User: The target is a TonB-dependent receptor from Maribacter.

Target sequence: MKQLLFVFLFVVFYNVSAQSNGVLSGKVLDAEIYNEPLLMASLSLKGTPWKAQTNFNGNFEITEVTPGRYTLQISFLGYETVEVPVEIKDGERLDVLQSLKAKSLPTLPASVVSAKEDYATDSQISGFKK

Starting minibinder: SEEEARELAEYAFVALRKELAPQRRAAEREGEDPVEMTKEELREFIRDWMEENGVELPEEMEDELVDLVWLPFEAYNAALAAEQAAARARQ

A model of the two together, with the target as the first chain:
């Protein structure tokens, strides 16, 4: 009995699976421009080397992700960075859909923007000829 | 400062993309290249954008802002043009 128990404990101990990699994929949209696909957006799992960039259709894929809990960071120039908690399970393909919004002027340092109050709610850019 | 110009460039780049979006969408529907803009036209857009948003910069910082918006604009427009050309070649 004792020897069978040791063999059982060793078998259980050695059968711990170390990895079955997963995939994180999805689409990023541009909330400022009719929720069109947002190309060249950067995606990363914070604190890891796993990164991707969206293509012309706003799609991305991060492969060979070891199982775990991560924070998916999605960024683009001039847009608020979105952080999405994700959990990648053993061999899982996880799909996400995120829409990014432009940063508002109140997020700029006050020394750079001269108006803070009614400014952002009434802004309409009309500087381009034609 | 340099950091302040970089942050302004982010807002200006978004504003530029929003301003050009209708023309870009029309060009996509027609299978044409993206809207072309000269650097001088961009400077005029930036100047108008600054005035409209109450942003005041010395001339040398304005030049830096224009350059900071121009670089990502060129890259973005080049990526759009490459995709349009690939789509046309596929028909």
């Amino acid at each position: 009995m004792k020897q069978l128990l040791f063999v059982f404990l060793f078998v259980v101990f050695y059968n711990v699976s170390a990895q079955s990699n997963g995939v994180l994929s999805g689409k990023v949209l541009d909330a400022e421009i009719y929720n069109e696909p947002l190309l060249m957006a950067s995606l990363s799992l914070k604190g890891t080397p796993w990164k991707a960039q969206t293509n012309f259709n706003g799609n991305f894929e991060i492969t060979e992700v070891t199982p775990g809990r991560y924070t998916l960071q999605i960024s683009f120039l001039g847009y608020e960075t979105v952080e999405v908690p994700v959990e990648i399970k053993d061999g899982e393909r996880l799909d996400v859909l995120q829409s990014l919004k432009a940063k508002s002027l109140p997020t700029l340092p006050a020394s750079v923007v001269s108006a803070k109050e009614d400014y952002a709610t009434d802004s309409q850019i009309s500087g381009f000829k034609k | 400062s340099e950091e302040e110009a970089r942050e302004l460039a982010e807002y200006a780049f978004v504003a530029l993309r929003k301003e050009l979006a209708p023309q870009r969408r029309a060009a996509e529907r027609e299978g044409e290249d993206p809207v072309e803009m000269t650097k001088e036209e961009l400077r005029e857009f930036i100047r108008d954008w600054m005035e409209e948003n109450g942003v005041e910069l010395p001339e040398e910082m304005e030049d830096e802002l224009v350059d900071l918006v121009w670089l990502p604009f060129e890259a973005y427009n080049a990526a759009l043009a490459a995709e349009q050309a690939a789509a046309r070649a596929r028909q």

Reply: All structures and binding effects discussed here are computed predictions, and none is measured.

User: Suppose the binder carries R24S. Does it become a poorer binder?

Reply: Yes, it is predicted to be poorer. R24, on helix 1, forms a salt bridge with target E36. Serine is short and uncharged and makes no lasting contact, so the lost charge pairing is the likely cost.

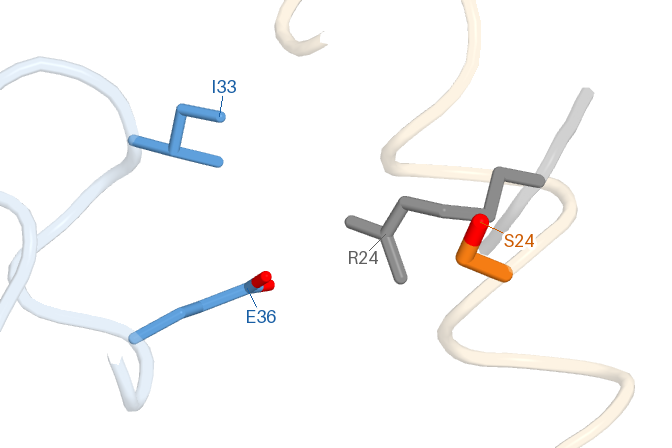
R24S near target I33 and E36, with the old side chain gray, the new one orange and target residues blue. These views use one predicted model apiece and draw its polar contacts as dashes; some don't hold up in repeat predictions, and the text doesn't count them.

User: What does E10T/Y76M do to complex formation?

Reply: It is predicted to disfavour it. In the starting design, E10 on helix 1 lies against target L77 and G78 and pairs with K103, while Y76 on helix 3 covers target L39, M40 and F76. The mutations remove a charge and an aromatic ring, but the variant cannot be placed reliably, so neither can be singled out.

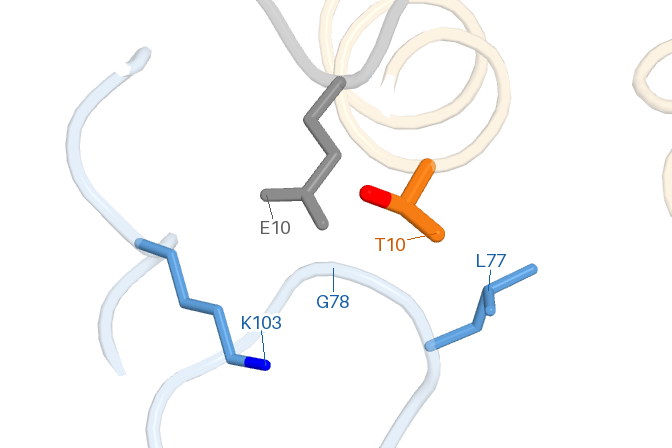
E10T with target L77, G78 and K103.

User: Does A75K/E83A improve or worsen binding?

Reply: It improves predicted binding, and this design becomes the incumbent. Both positions are on helix 3. Residue 75 only grazes target M40 either way, and residue 83 still meets target F56, while binder R25 loses its packing against target E36. Alanine may suit the phenylalanine ring better than a carboxylate does, though this round cannot separate the mutations.

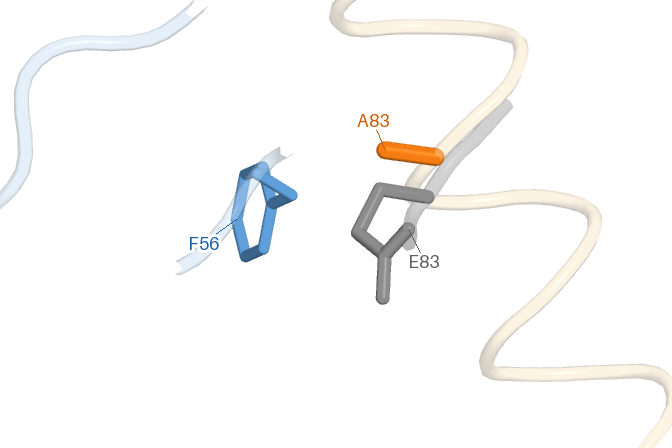
E83A beside target F56.

User: Y11N: keep or toss?

Reply: Toss; predicted binding worsens. On helix 1, Y11 lies along the target loop from K103 to P106 and hydrogen-bonds to the S104 backbone. Asparagine bonds to the L105 backbone instead and touches only that residue. In this background, the new bond apparently does not repay the ring's lost coverage.

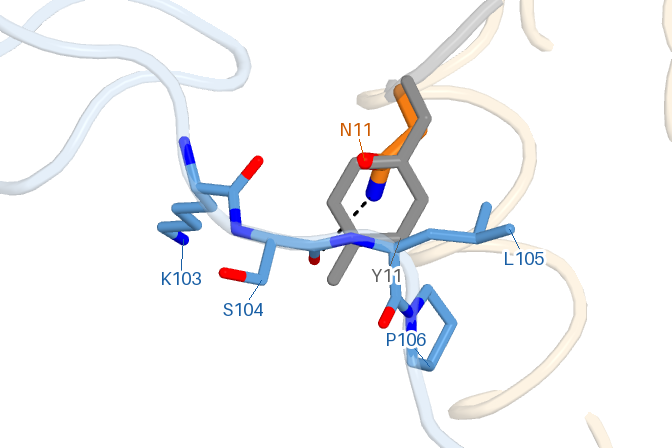
Y11N against target K103, S104, L105 and P106.

User: Suppose L8W/A21I is present. Is the binder poorer?

Reply: Yes, much poorer in the prediction. Both helix 1 residues extend their reach: position 8 from target L108 to L105 as well, and position 21 from target I33 to E36. However, binder R24 loses its bridge to E36, and binder E28 leaves target F56. The added bulk may disturb the fit, though either mutation could be responsible.

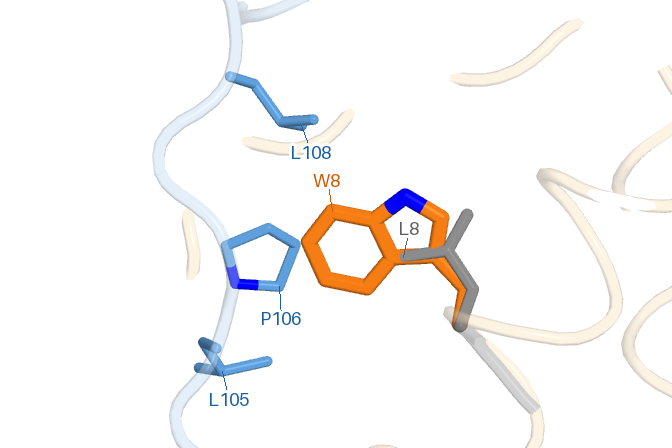
L8W near target L105, P106 and L108, with the old binder laid onto the new pose.

User: How does R24F/K75A/A79S affect complex formation?

Reply: It is predicted to disfavour it strongly, and no trustworthy pose emerges. In the incumbent, R24 pairs with target E36, while on helix 3 A79 rests against target M40 and K75 skims it. Phenylalanine cannot form a salt bridge, which fits the R24S result, but the other mutations may contribute.

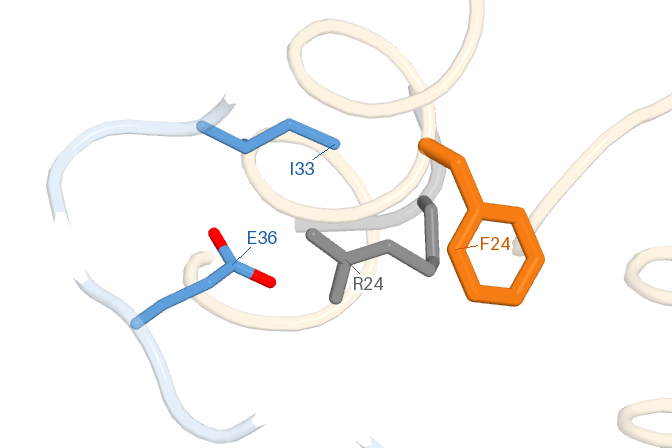
R24F near target I33 and E36, with the variant laid onto the earlier design's pose.

User: Does K18R help or hurt?

Reply: It hurts predicted binding badly. K18, on helix 1, lies against target E32 and I33 and forms a salt bridge with E32. Arginine retains the bridge and the I33 contact, losing only the packing against E32. That small difference does not explain so large a drop.

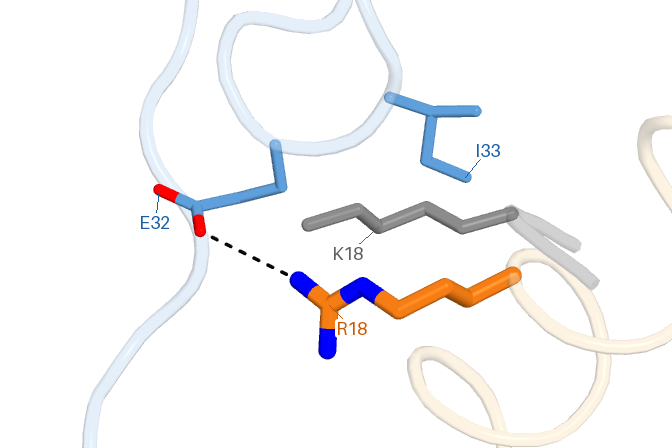
K18R with target E32 and I33.

User: Keep or toss V55I?

Reply: Either; predicted binding is about the same, so the incumbent stays. V55, in the loop after helix 2, touches target L108, whereas isoleucine finds no consistent partner. That contact seems to matter little.

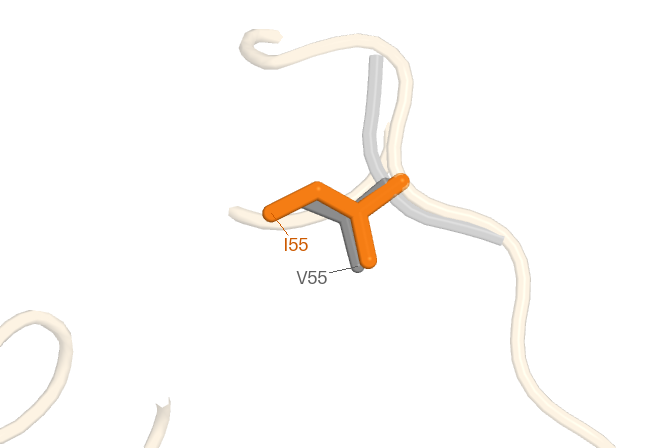
V55I, with the old binder laid onto the new pose and no target residue close enough to draw.

User: Would A83G make a poorer binder?

Reply: No, a better one by prediction, and it becomes the incumbent. Without the methyl group, this helix 3 position only brushes target F56. Binder Q84 now meets that ring, binder E28 leaves it, and binder R25 gains contact with target Y34. Glycine usually destabilises a helix, but here the extra room may let its neighbours settle against the target.

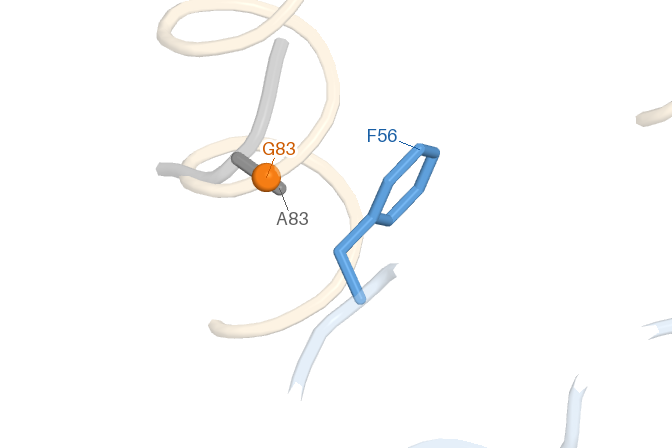
A83G beside target F56.

User: What is the outcome of E4L/Y11N/E56S for complex formation?

Reply: It is predicted to be favoured, and all three mutations enter the incumbent. On helix 1, L4 gives up glutamate's hydrogen bond to target S111 but lies against both P109 and V112, a suitably nonpolar patch. N11 again trades broad coverage for a bond to the target L105 backbone. In the binder loop, E56 only skimmed target S111 and V112, whereas S56 bonds backbone to backbone with V112 and touches S114.

Binder E7, K18 and W49 also gain contacts with target P106, I33 and L105, respectively. Since Y11N alone was unfavourable earlier, its partners may outweigh it or change its setting.

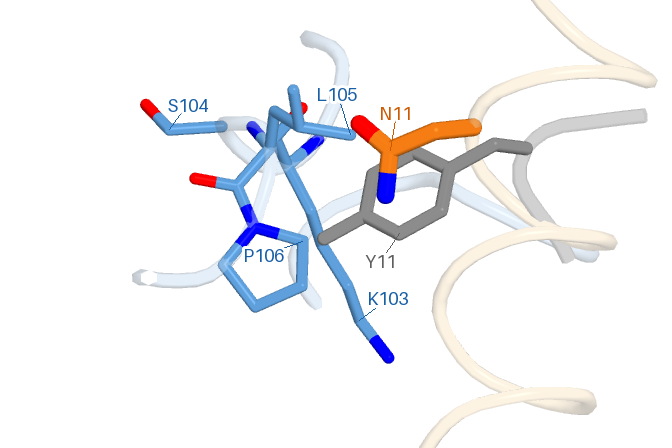
Y11N with target K103, S104, L105 and P106.

User: Is binding better or worse with L4F/E10M/N11W?

Reply: Far worse, as modelled. F4 keeps leucine's partners. M10 stays against target L77 and G78 but cannot pair with K103, and W11 touches target K103 and L105 without the backbone hydrogen bond. Binder W49 and N53 also leave L105, and binder G54 loses its backbone-to-backbone bond with target S114. Lost polar pairing and crowding around L105 are both plausible causes.

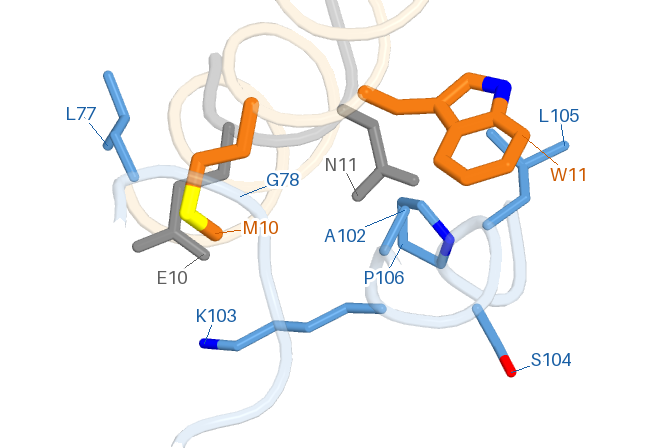
N11W and E10M near target L77, G78 and the stretch from A102 to P106.

User: E52D: keep or toss?

Reply: Either; binding is predicted to be essentially unchanged, and the incumbent stands. E52, on helix 2, only grazes target K116, T121 and S123, and the shorter aspartate has no regular contact. A hydrogen bond from the binder's G54 backbone to target S114 also goes, apparently at little cost.

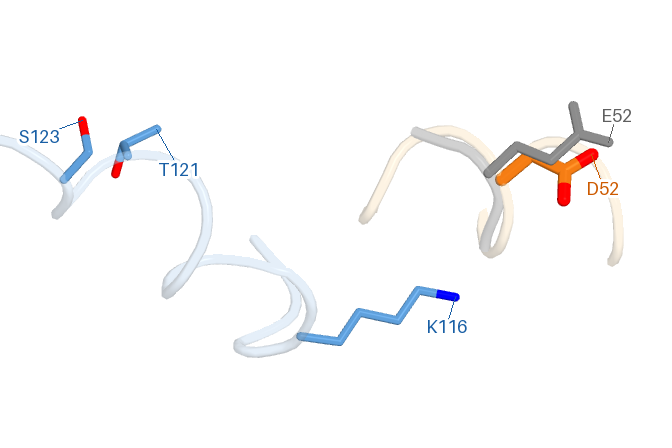
E52D near target K116, T121 and S123.

User: Suppose we have E10Y/E19H. Is that a poorer binder?

Reply: Yes, the prediction is poorer. Y10 still lies against target L77 and G78 but lacks the salt bridge to K103. Position 19, also on helix 1, stays out of the interface. Binder G54 and S56 lose contacts with target S114, and Q84 leaves target F56. The missing charge at 10 is a likely cause, although it is not isolated.

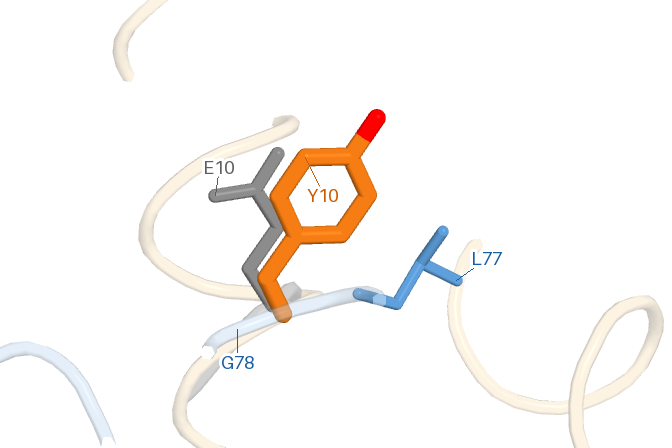
E10Y with target L77 and G78, the old binder laid onto the new pose.

User: What does R17N/E52A mean for complex formation?

Reply: It is predicted to be about unaffected, so the incumbent remains. R17, on helix 1, pairs with target D30, hydrogen-bonds to Y79 and lies against I33 and F76; asparagine merely brushes I33. A52 drops glutamate's faint contacts. Binder V14 also leaves target A102, R24 loses its bridge to E36, and G54 loses a bond to S114. The contacts do not explain why so much loss is tolerated.

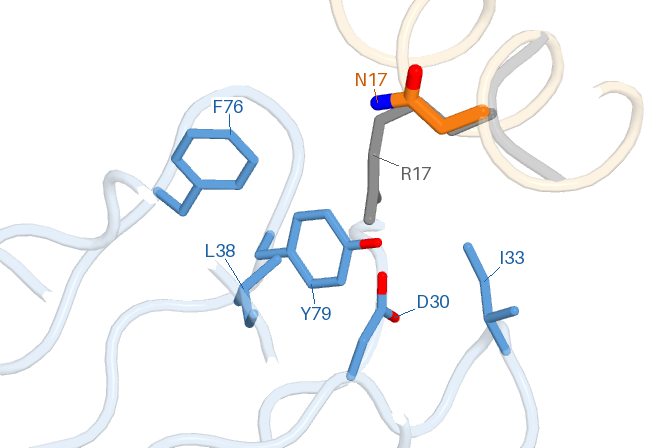
R17N among target D30, I33, L38, F76 and Y79.

User: Does E7S/E32S improve or worsen binding?

Reply: Neither; it looks neutral in the prediction and is not carried forward. Serine at 7, on helix 1, touches target P106 as glutamate did, suggesting the charge is unnecessary. Binder position 32, in a loop, stays clear of the target. N11 loses its bond to the target L105 backbone without an evident penalty.

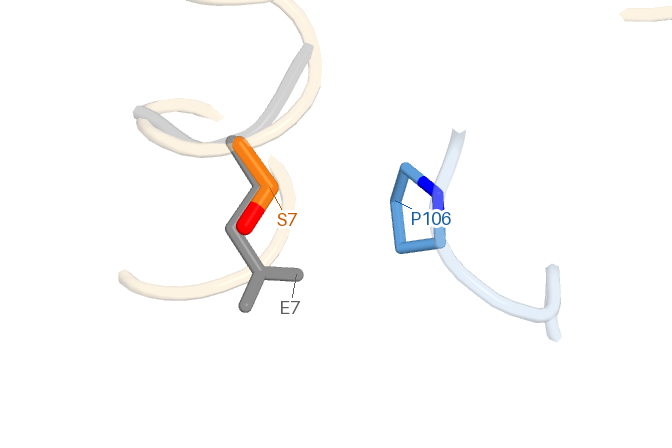
E7S beside target P106.

User: Keep or toss L4F/K75V?

Reply: Toss; binding is expected to worsen. F4 retains target P109 but leaves V112 for P106 and L108. V75 skims target M40, just as lysine did. Binder N11 gains a bond to the target S104 backbone, while G54 loses one to S114. Both variants containing F4 fare worse, hinting that leucine fits better, but both carry other mutations.

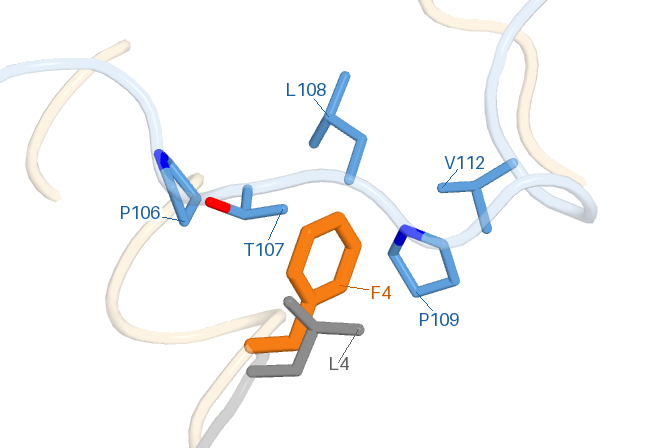
L4F near target P106, T107, L108, P109 and V112.

User: With F13A/K18R/P34S, would the binder be poorer?

Reply: Yes, it is predicted to be poorer, and the pose shifts. On helix 1, F13 covers target F76 and L77, whereas alanine reaches only L77. R18 loses the salt bridge, only grazing target E32 and I33. Binder loop residue S34 now brushes target F56.

Binder E10, N11 and R17 gain packing against target K103, L108 and L38, respectively, but E7 leaves P106, N11 loses its L105 bond and R17 its D30 bridge. K18R was unfavourable alone, and losing the ring at 13 may also hurt.

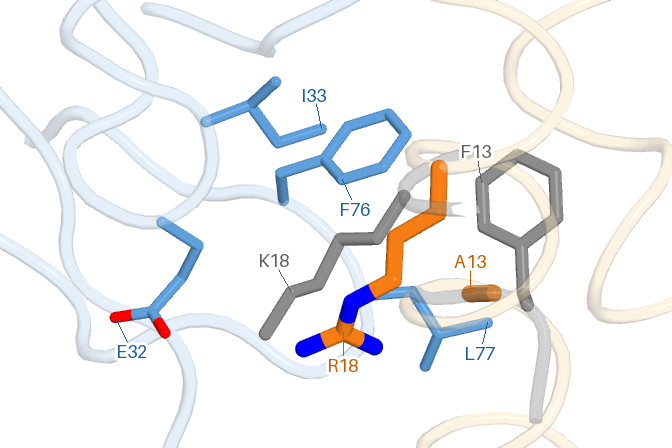
K18R and F13A with target E32, I33, F76 and L77.

User: Which design is best overall?

Reply: The incumbent from round 10, which carries E4L/Y11N/E56S/A75K/E83G relative to the start. It is predicted to bind far better than the starting design, with a confidently modelled interface.

Its sequence: SEELARELAENAFVALRKELAPQRRAAEREGEDPVEMTKEELREFIRDWMEENGVSLPEEMEDELVDLVWLPFEKYNAALAAGQAAARARQ

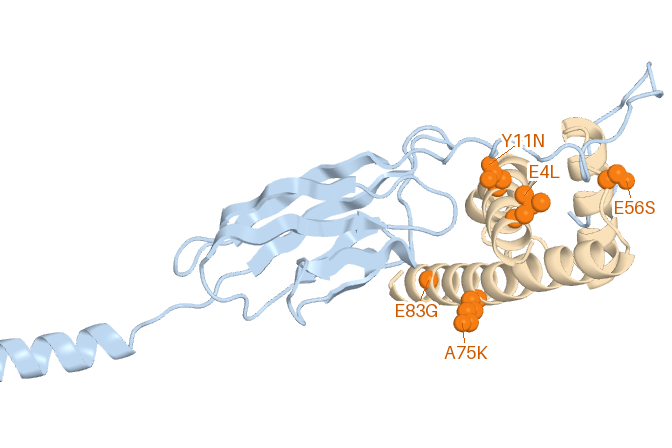
The whole final complex, with the target pale blue, the binder pale orange and side chains that differ from the start as orange spheres.

User: What does this target want from a binder?

Reply: The predictions favour a helix 1 with well-matched charges: lysine at 18 for target E32, arginine at 24 for E36 and, less certainly, glutamate at 10 for K103. Binder R17 is well connected but appears replaceable.

Nonpolar contacts accompany these, though their individual worth is untested. Binder F13, V14 and P72 cover the target loop from F76 to Y79, while binder Y76, A79 and L80 cover target L39, M40 and F56. Beside F56, glycine is favoured over alanine at binder position 83.

Along target L105 to S114, the predictions favour leucine at 4, asparagine at 11 and serine at 56 as a set, combining nonpolar packing with backbone hydrogen bonds. Binder positions 7, 32, 52 and 55 tolerate the changes tried.

The predictions argue against Y11N on its own, arginine at 18 and removing the charge at 10 or 24. Added bulk also warrants caution: every variant that introduces an aromatic residue on helix 1 is predicted to bind less well, although each includes other mutations.